Side-chain swaps in a nanobody against a bacterial cytoplasmic protein

The target was a cytoplasmic protein from bacteria, possibly a single domain of a larger chain, and the binder was a nanobody (VHH) of 121 residues. All structures and outcomes described here are predictions from a structural model, plausible but never verified by measurement.

Target sequence: MFEKEDLLKLARMPMPFGKYSGRVLIDLPEEYLLWFARKGFPEGELGRLLQLALEIHIHGLTEIIKPLKRHE

Starting nanobody: EVQLVESGGGLVQPGGSLRLSCAASGRISSIFLNGWFRQAPGKGRELVASIDSEEDRQYYPDSVEGRFTISRDNAKRMVYLQMNSLRAEDTAVYYCAALVDVTPDRLELYWGQGTQVTVSS

Computed backbone of the complex, before any changes:
């Protein structure tokens, strides 16, 4: 079960800091997301979205949402 | 209750073409995203095409871009994968997948059972 708004954010929202600053969240490498899982995800919405991004990577679903990467 | 059924797989020579179909049935209000995945023996499952329902925007990985085309017919609840210029490395079980609107805000993921595509002389 997925929230539709969360998938849109994963496809459109840039990472605000770190090694991959500016990269859309769904494009973050799985190993980078796993690093957060070991060290702890950021608090708040970003952390929740990074956890969802990792879940999507684990299920092999990252590319199915790629069509959503458009802006208005 | 939602079911996805693939068809159209088979044996084909290198350079040949196949068209896969995916029929969706059951209680479906709408489908948000469709995708085709494949899995070769001993390998992970990988996406080969996806399409959104709003603007029919498509995505293909580099390995199949220019050779594979996803399309859909909403009236028939069908999704298709046209595969051209097939190569031995395209040999795999192909699965269709759908993210289905179960409420206005929530999606659920469904998978078909798979159809075998074999590219061999």
């Amino acid at each position: 079960m997925f929230e539709k708004e969360d998938l849109l954010k994963l496809a459109r929202m840039p990472m605000p800091f770190g090694k991959y600053s500016g990269r859309v969240l769904i494009d973050l490498p799985e190993e980078y997301l796993l690093w957060f899982a070991r060290k702890g995800f950021p608090e708040g919405e970003l952390g929740r979205l990074l956890q969802l991004a990792l879940e999507i990577h684990i299920h092999g679903l990252t590319e199915i949402i790629k069509p959503l990467k458009r802006h208005e | 209750e939602v079911q996805l059924v693939e068809s159209g797989g088979g044996l084909v020579q290198p350079g040949g073409s196949l068209r896969l179909s995916c029929a969706a049935s059951g209680r479906i209000s709408s489908i948000f995203l469709n995708g085709w995945f494949r899995q070769a023996p001993g390998k992970g499952r990988e996406l080969v095409a996806s399409i959104d329902s709003e603007e029919d925007r498509q995505y293909y990985p580099d390995s199949v871009e220019g050779r594979f085309t996803i399309s859909r017919d909403n009236a028939k609840r069908m999704v298709y994968l046209q595969m051209n210029s097939l190569r031995a490395e395209d040999t795999a079980v192909y699965y269709c997948a759908a993210l289905v609107d179960v409420t206005p805000d929530r999606l659920e993921l469904y998978w078909g059972q798979g159809t075998q595509v074999t590219v061999s002389s």

Residues are numbered sequentially along each chain, not by an antibody convention. The site joined two parts of the target: the N-terminal residues Met1 to Lys4, which lead into a helix, and a largely hydrophobic helical surface from Leu61 to Leu68. In the starting model, the nanobody's CDR3 loop lay along the N-terminus, while CDR1, CDR2 and several framework residues covered the helical surface. Each candidate was made from the best design so far, called the baseline, and compared with it.

1. The Arg57Asn variant was predicted to bind more strongly than the starting design. Arg57, in CDR2, had rested on the target's Pro67, but it also held its positive charge near the target's Arg70. Asparagine kept the Pro67 contact and added one with the target's His71. The gain probably came from replacing a repelled side chain with a shorter, neutral one that still fitted the surface. This candidate became the baseline.

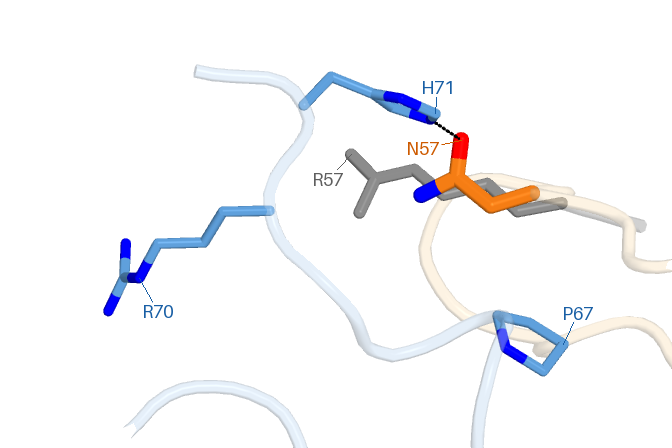
Arg57Asn beside target Pro67, Arg70 and His71, with the old side chain in gray, the new one in orange and target residues in blue. In every panel, a dashed line is a polar contact in that particular model; the description keeps to bonds found in a majority of the models.

2. When Ser50Arg was modeled, the complex was destabilized. Ser50, in CDR2, had lain against the target's Ile64 and Pro67 and hydrogen-bonded to the backbone of its Glu63. Arginine retained the bond and Pro67, but left Ile64 and brought a positive charge near the target's Arg70. The binder's Leu33 also slid from target Ile65 and Leu68 onto Ile64, and its Asn57 came off Pro67. Bulk and repulsion were both likely causes, and serine was kept.

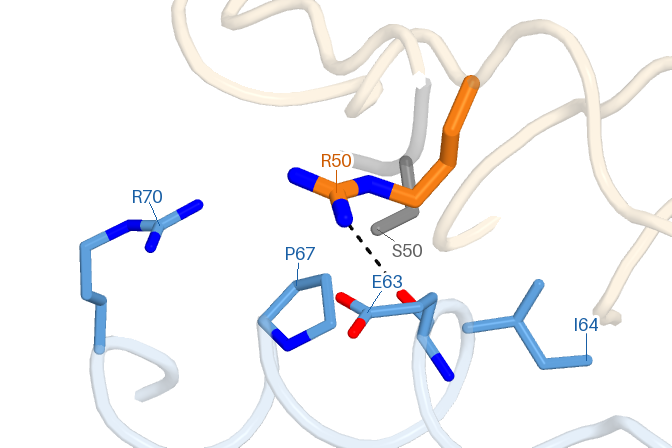
Ser50Arg with target Glu63, Ile64, Pro67 and Arg70.

3. Binding was evaluated for Gln58Thr/Asp101Glu, which neither helped nor hurt in the prediction. Position 58, in CDR2, only grazed the target's Pro67 with either side chain. At position 101, in CDR3, glutamate formed the same salt bridge to the target's Lys4 that aspartate had. A few contacts appeared elsewhere, including those of binder Leu107 with target Phe2 and Leu7, but they brought no clear benefit. Neither swap was carried forward.

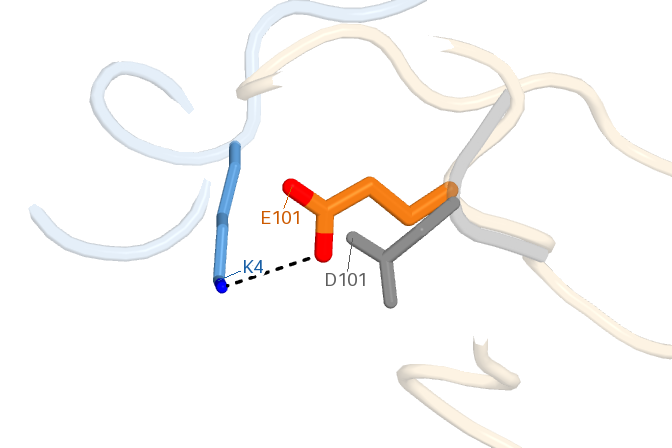
Asp101Glu with target Lys4.

4. Applied to the baseline, Leu99Phe/Glu108Arg favored binding in the model. Both positions lay in CDR3. Leu99 had met only the target's Phe2, whereas phenylalanine reached Phe2, Leu7 and Ile64, spanning hydrophobic residues from both parts of the site. Arg108 settled against the target's Met1, which glutamate had hardly reached. Better filling by the aromatic ring was an attractive explanation, but the swaps were never separated, so the credit belonged to the pair. Both entered the baseline.

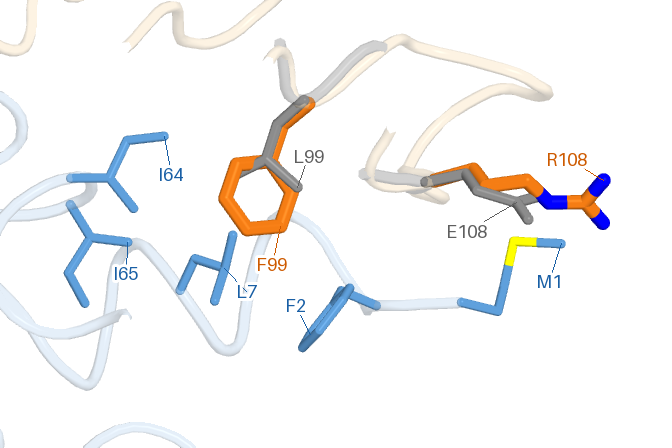
Leu99Phe/Glu108Arg among target Met1, Phe2, Leu7, Ile64 and Ile65.

5. With Asp52Glu, the binder was predicted to hold the target more firmly. Asp52, in CDR2, had contacted the target's Pro67, and glutamate, longer by a methylene group, extended to Leu68 as well. The charge was unchanged, so the added reach over this nonpolar surface was a likely benefit. Hydrogen bonds also appeared from binder Arg45 and Ser50 to the backbone of target His59 and Ile64, respectively. The swap was adopted.

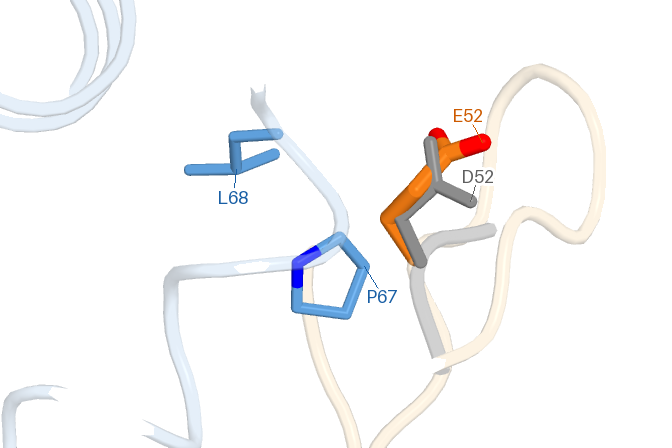
Asp52Glu with target Pro67 and Leu68.

6. Ile51Thr/Gln58Lys left predicted binding essentially unchanged. Both CDR2 positions made only glancing contact with the target's Pro67, before and after, which probably explained why a new hydroxyl and a new charge mattered so little. The hydrogen bond from binder Ser50 to target Ile64 disappeared without evident cost, suggesting that it contributed little. The baseline stood.

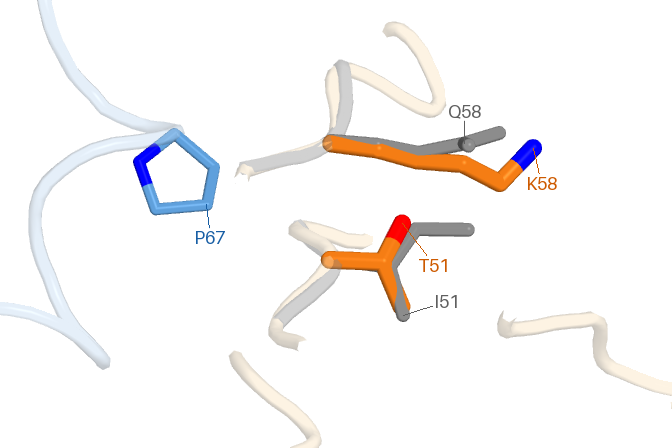
Ile51Thr/Gln58Lys near target Pro67.

7. The Ile28Asp/Arg106Ile variant was expected to bind on par with the baseline. Position 28, in CDR1, had no lasting contact with the target in either form. Arg106, in CDR3, had lain against the target's Met1 and Glu3 and formed a salt bridge with the latter. Isoleucine preserved the packing without the bridge, while binder Pro104 gained a backbone hydrogen bond to target Lys4. The ion pair seemed dispensable, as is common where water competes for the charges. Neither swap was retained.

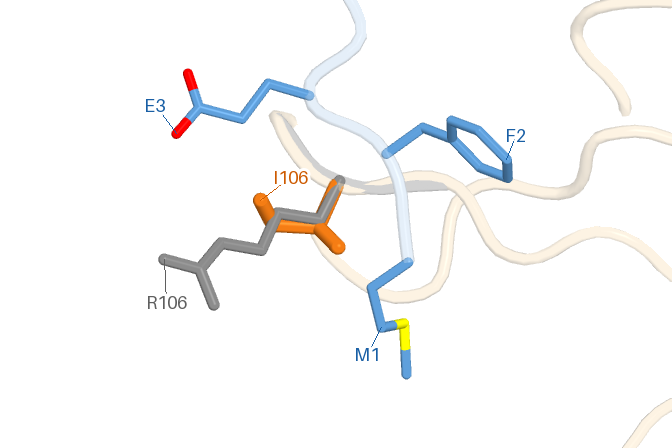
Arg106Ile with target Met1, Phe2 and Glu3.

8. When Asn34Ala was modeled, the stability of the complex was about the same. This CDR1 residue scarcely reached the target's Ile64 as either asparagine or alanine, so removing the amide took little from the interface. The bond between binder Pro104 and target Lys4 appeared again, with no clear gain. Asparagine stayed.

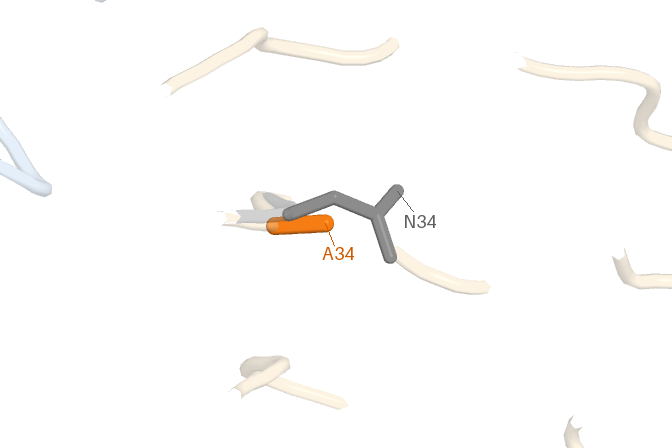
Asn34Ala, with no target residue close enough to be drawn.

9. Binding was evaluated for Phe32Ile, which hurt it severely in the prediction. The ring of Phe32, in CDR1, had covered the target's Lys4, Leu8 and Leu68, and isoleucine kept only Lys4. CDR3 loosened too: Asp101 lost its salt bridge to Lys4, Asp105 lost its backbone hydrogen bond to the same residue, and Val102 left the target's Met1. The short, β-branched side chain apparently could neither span the patch nor support the neighboring contacts. The swap was discarded.

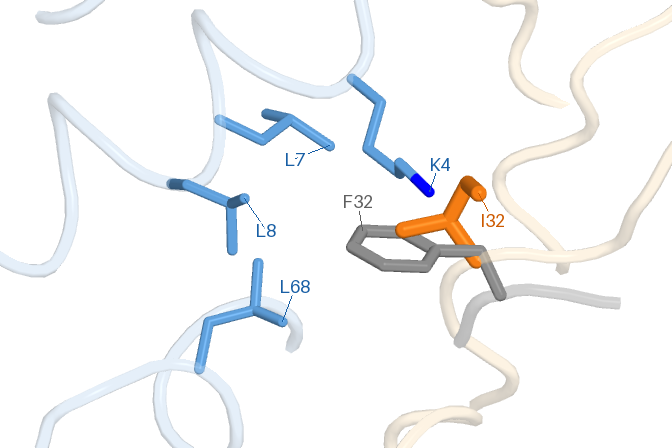
Phe32Ile with target Lys4, Leu7, Leu8 and Leu68.

10. Applied to the baseline, Phe32Leu disfavored binding in the model, though less than isoleucine had. Leucine, which branches farther from the backbone, still reached the target's Lys4 and Leu68 but missed Leu8. The salt bridge from binder Asp101 to Lys4 was again lost, as was the bond from binder Arg45 to target His59. Hydrophobicity alone seemed insufficient at this position, and phenylalanine remained.

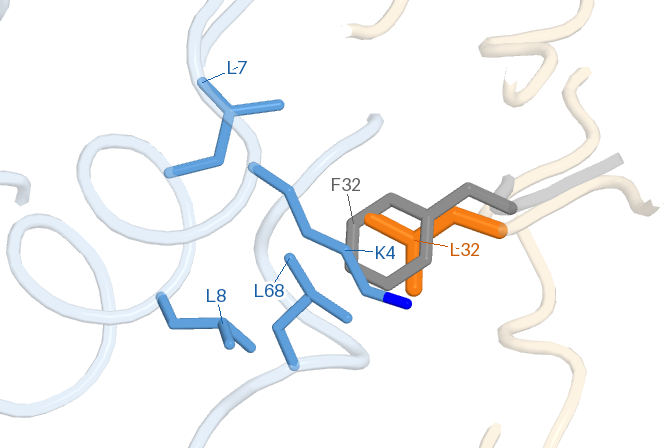
Phe32Leu with target Lys4, Leu7, Leu8 and Leu68.

11. With Ser50Arg/Arg106Phe, the binder was predicted to hold the target far less firmly. The model found no reliable bound arrangement, so the new contacts could not be read. The swaps removed a small serine fitted against the target's Glu63, Ile64 and Pro67, and an arginine paired with its Glu3. Ser50Arg had already been unfavorable alone and probably contributed, but the share due to Arg106Phe was unknown. Both were set aside.

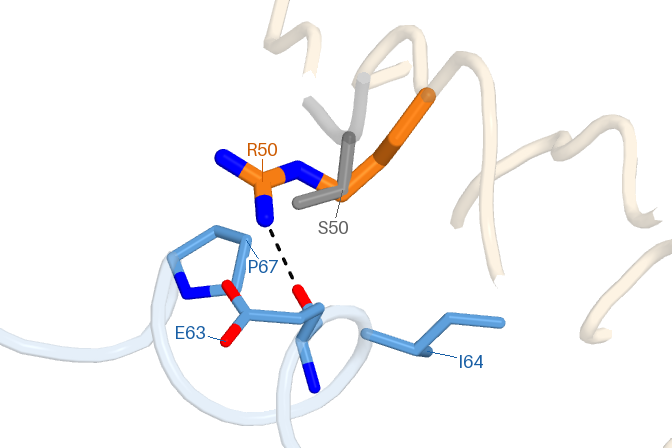
Ser50Arg with target Glu63, Ile64 and Pro67.

12. Phe32Leu/Phe99Tyr greatly weakened predicted binding. The nanobody shifted on the target. Tyr99 gave up the contacts that phenylalanine had made with the target's Phe2 and Leu7, instead hydrogen-bonding to the backbone of Ile64 and lying against Pro67. Leu32 now only brushed target Lys4 and Leu68, and binder Leu33 lost Ile65 and Leu68. Since Phe32Leu alone had cost less on this baseline, the tyrosine probably added to the damage, perhaps because its hydroxyl could not be accommodated among hydrophobic residues. The baseline was unchanged.

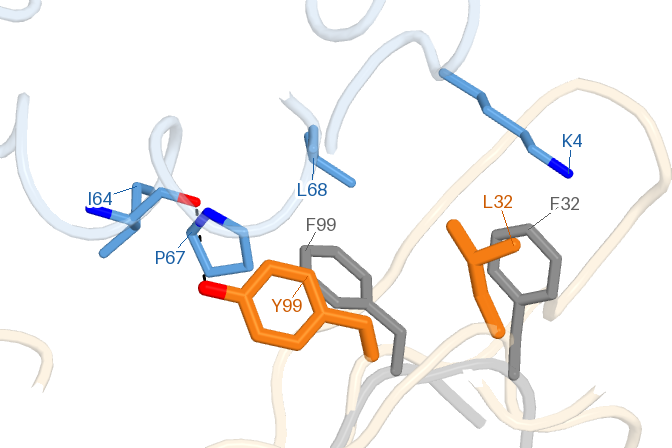
Phe32Leu/Phe99Tyr with target Lys4, Ile64, Pro67 and Leu68, the old binder laid onto the new pose.

13. The Asp101Glu/Asp105Gly variant was predicted to bind more strongly than the baseline. Both CDR3 positions kept their links to the target's Lys4, Glu101 through a salt bridge and Gly105 through a backbone hydrogen bond, which required no side chain. Binder Leu107 gained packing against target Phe2. Glycine may have let the loop settle more easily, but the contacts did not establish a cause. Asp101Glu had brought no gain in candidate 3, although its partner and baseline differed there. Both swaps were carried forward.

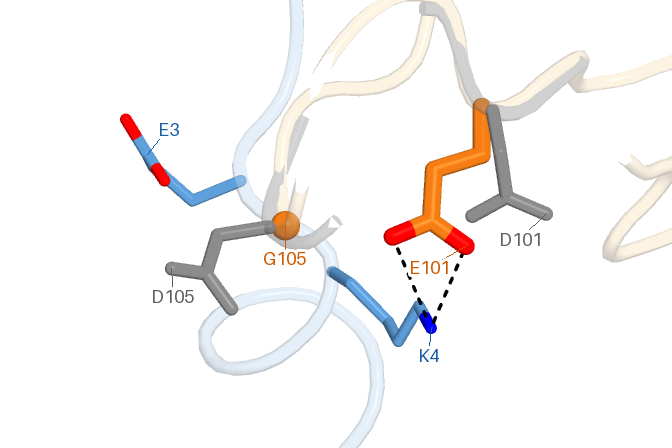
Asp101Glu/Asp105Gly with target Glu3 and Lys4.

14. When Tyr59Arg was modeled, the complex lost stability. Tyr59, in CDR2, had lain across the target's Glu63, Lys66 and Pro67 and hydrogen-bonded to Glu63. Arginine might have been expected to pair with that glutamate, but it lost contact with it and placed a positive charge beside Lys66. A neutral ring with a polar tip seemed better suited to this surface of mixed charge, and tyrosine was kept.

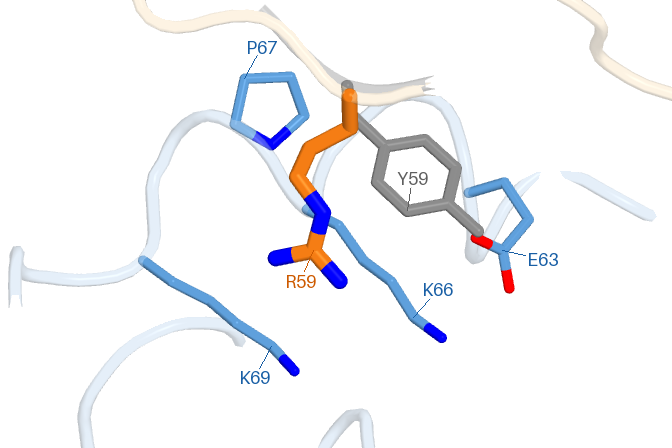
Tyr59Arg with target Glu63, Lys66, Pro67 and Lys69.

15. Binding was evaluated for Phe32Leu on the current baseline, where it neither helped nor hurt in the prediction. As in candidate 10, leucine kept the target's Lys4 and Leu68 and missed Leu8, and binder Arg45 lost its bond to target His59. This time, however, the salt bridge from binder position 101 to Lys4 survived. The longer Glu101, or the loop containing Gly105, may have absorbed the change, showing how the cost of a swap can depend on its neighbors. Phe32 was retained.

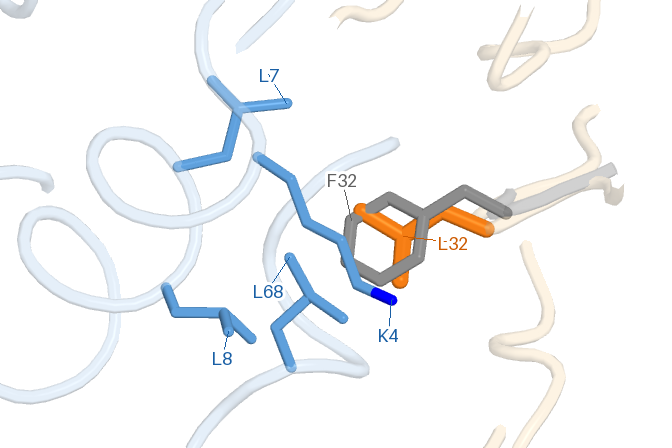
Phe32Leu with target Lys4, Leu7, Leu8 and Leu68.

16. Applied to the baseline, Asn57Thr was neutral for modeled binding. Threonine lay against the target's Pro67 and His71 as asparagine had, but lacked the hydrogen bond that asparagine by then made to His71. That bond therefore seemed to matter little. The result fitted the reading of candidate 1, in which a compact, uncharged residue relieved repulsion from the target's Arg70. Asn57 stayed.

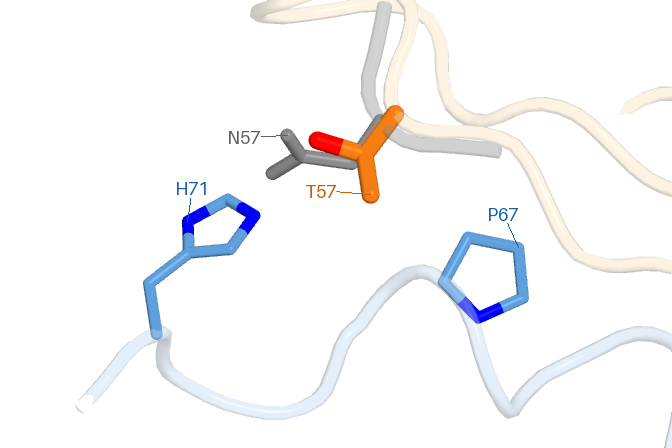
Asn57Thr with target Pro67 and His71.

17. With Leu33Phe/Leu107Ile, the binder was predicted to hold the target much less firmly. No dependable pose emerged. Leu33, in CDR1, had fitted against the target's Ile65 and Leu68. Leu107, in CDR3, had contacted its Phe2, Lys4 and Leu7 and formed a backbone hydrogen bond with Phe2. A larger ring might have crowded the first site, or β-branching might have disturbed the second, but the two effects could not be distinguished. Both leucines were kept.

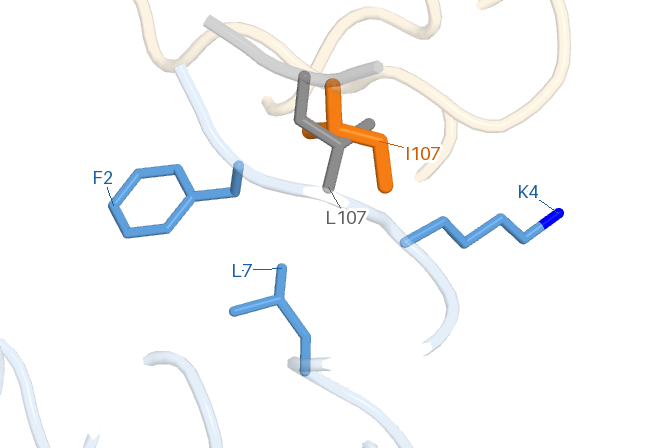
Leu107Ile with target Phe2, Lys4 and Leu7.

18. Phe32Met/Tyr59Ser weakened predicted binding. The flexible methionine reached the target's Lys4, Leu8 and Leu68, just as phenylalanine had. Ser59 kept only Pro67, giving up the packing against target Glu63 and Lys66 and the hydrogen bond to Glu63, and binder Asn57 lost its bond to target His71. The contacts pointed toward the missing tyrosine, in agreement with candidate 14, although a cost from methionine could not be excluded. Neither swap was adopted.

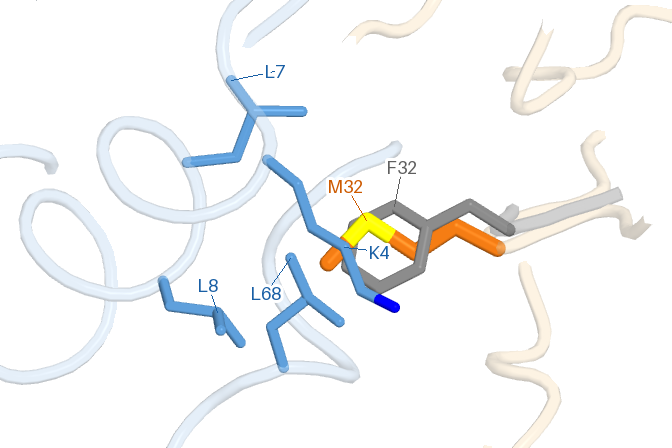
Phe32Met with target Lys4, Leu7, Leu8 and Leu68.

19. The Arg106Ile variant was expected to bind about as well as the baseline. Isoleucine stayed against the target's Met1 but lost both the packing and the salt bridge with Glu3. The hydrogen bonds from binder Arg45 to target His59 and from binder Asn57 to target His71 also lapsed. Made alone, the swap supported the inference from candidate 7 that this ion pair added little. The baseline stood.

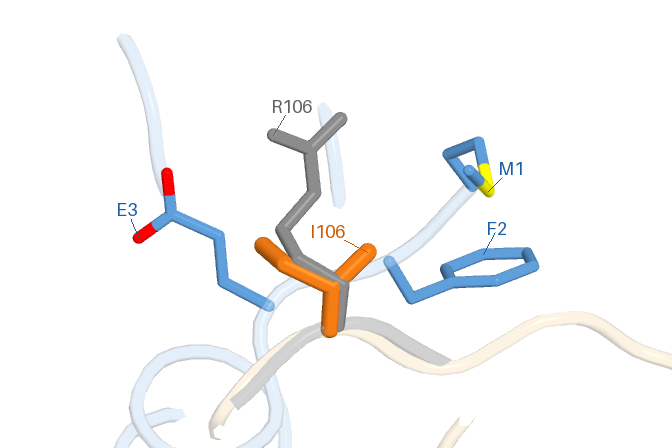
Arg106Ile with target Met1, Phe2 and Glu3.

The best design overall was candidate 13, which carried Asp52Glu/Arg57Asn/Leu99Phe/Asp101Glu/Asp105Gly/Glu108Arg. It was predicted to bind far better than the starting nanobody, and its interface was modeled with confidence.

Final nanobody: EVQLVESGGGLVQPGGSLRLSCAASGRISSIFLNGWFRQAPGKGRELVASIESEEDNQYYPDSVEGRFTISRDNAKRMVYLQMNSLRAEDTAVYYCAAFVEVTPGRLRLYWGQGTQVTVSS

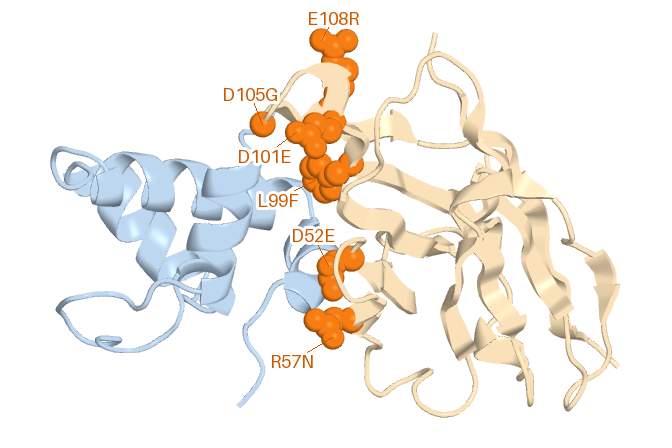
The whole final complex, with the target in pale blue, the binder in pale orange and the side chains that differ from the start as orange spheres.

For this target, the predictions favored well-fitted hydrophobic side chains joining the N-terminal region to the helical surface. Binder Phe99 spanned target Phe2, Leu7 and Ile64, and binder Phe32 covered Lys4, Leu8 and Leu68, with the leucines at 33 and 107 completing the core. Leucine at 32 was tolerated only alongside Glu101 and Gly105. Along the target's N-terminus, the favored CDR3 combined an acidic residue at 101 facing Lys4, backbone hydrogen bonds from Gly105 and Leu107, and Arg108 against Met1. The salt bridge from position 106 was optional.

Around the target's Pro67, the predictions favored a small serine at binder position 50, glutamate at 52, a compact neutral residue at 57 and tyrosine at 59. They disfavored arginine at 50, 57 or 59, where it approached the target's Lys66 or Arg70, as well as isoleucine at 32. Tyrosine at 99, serine at 59 and Leu33Phe/Leu107Ile also warranted caution, although each was seen only in a double swap. The swaps tried at peripheral positions 28, 34, 51 and 58 made little difference to predicted binding.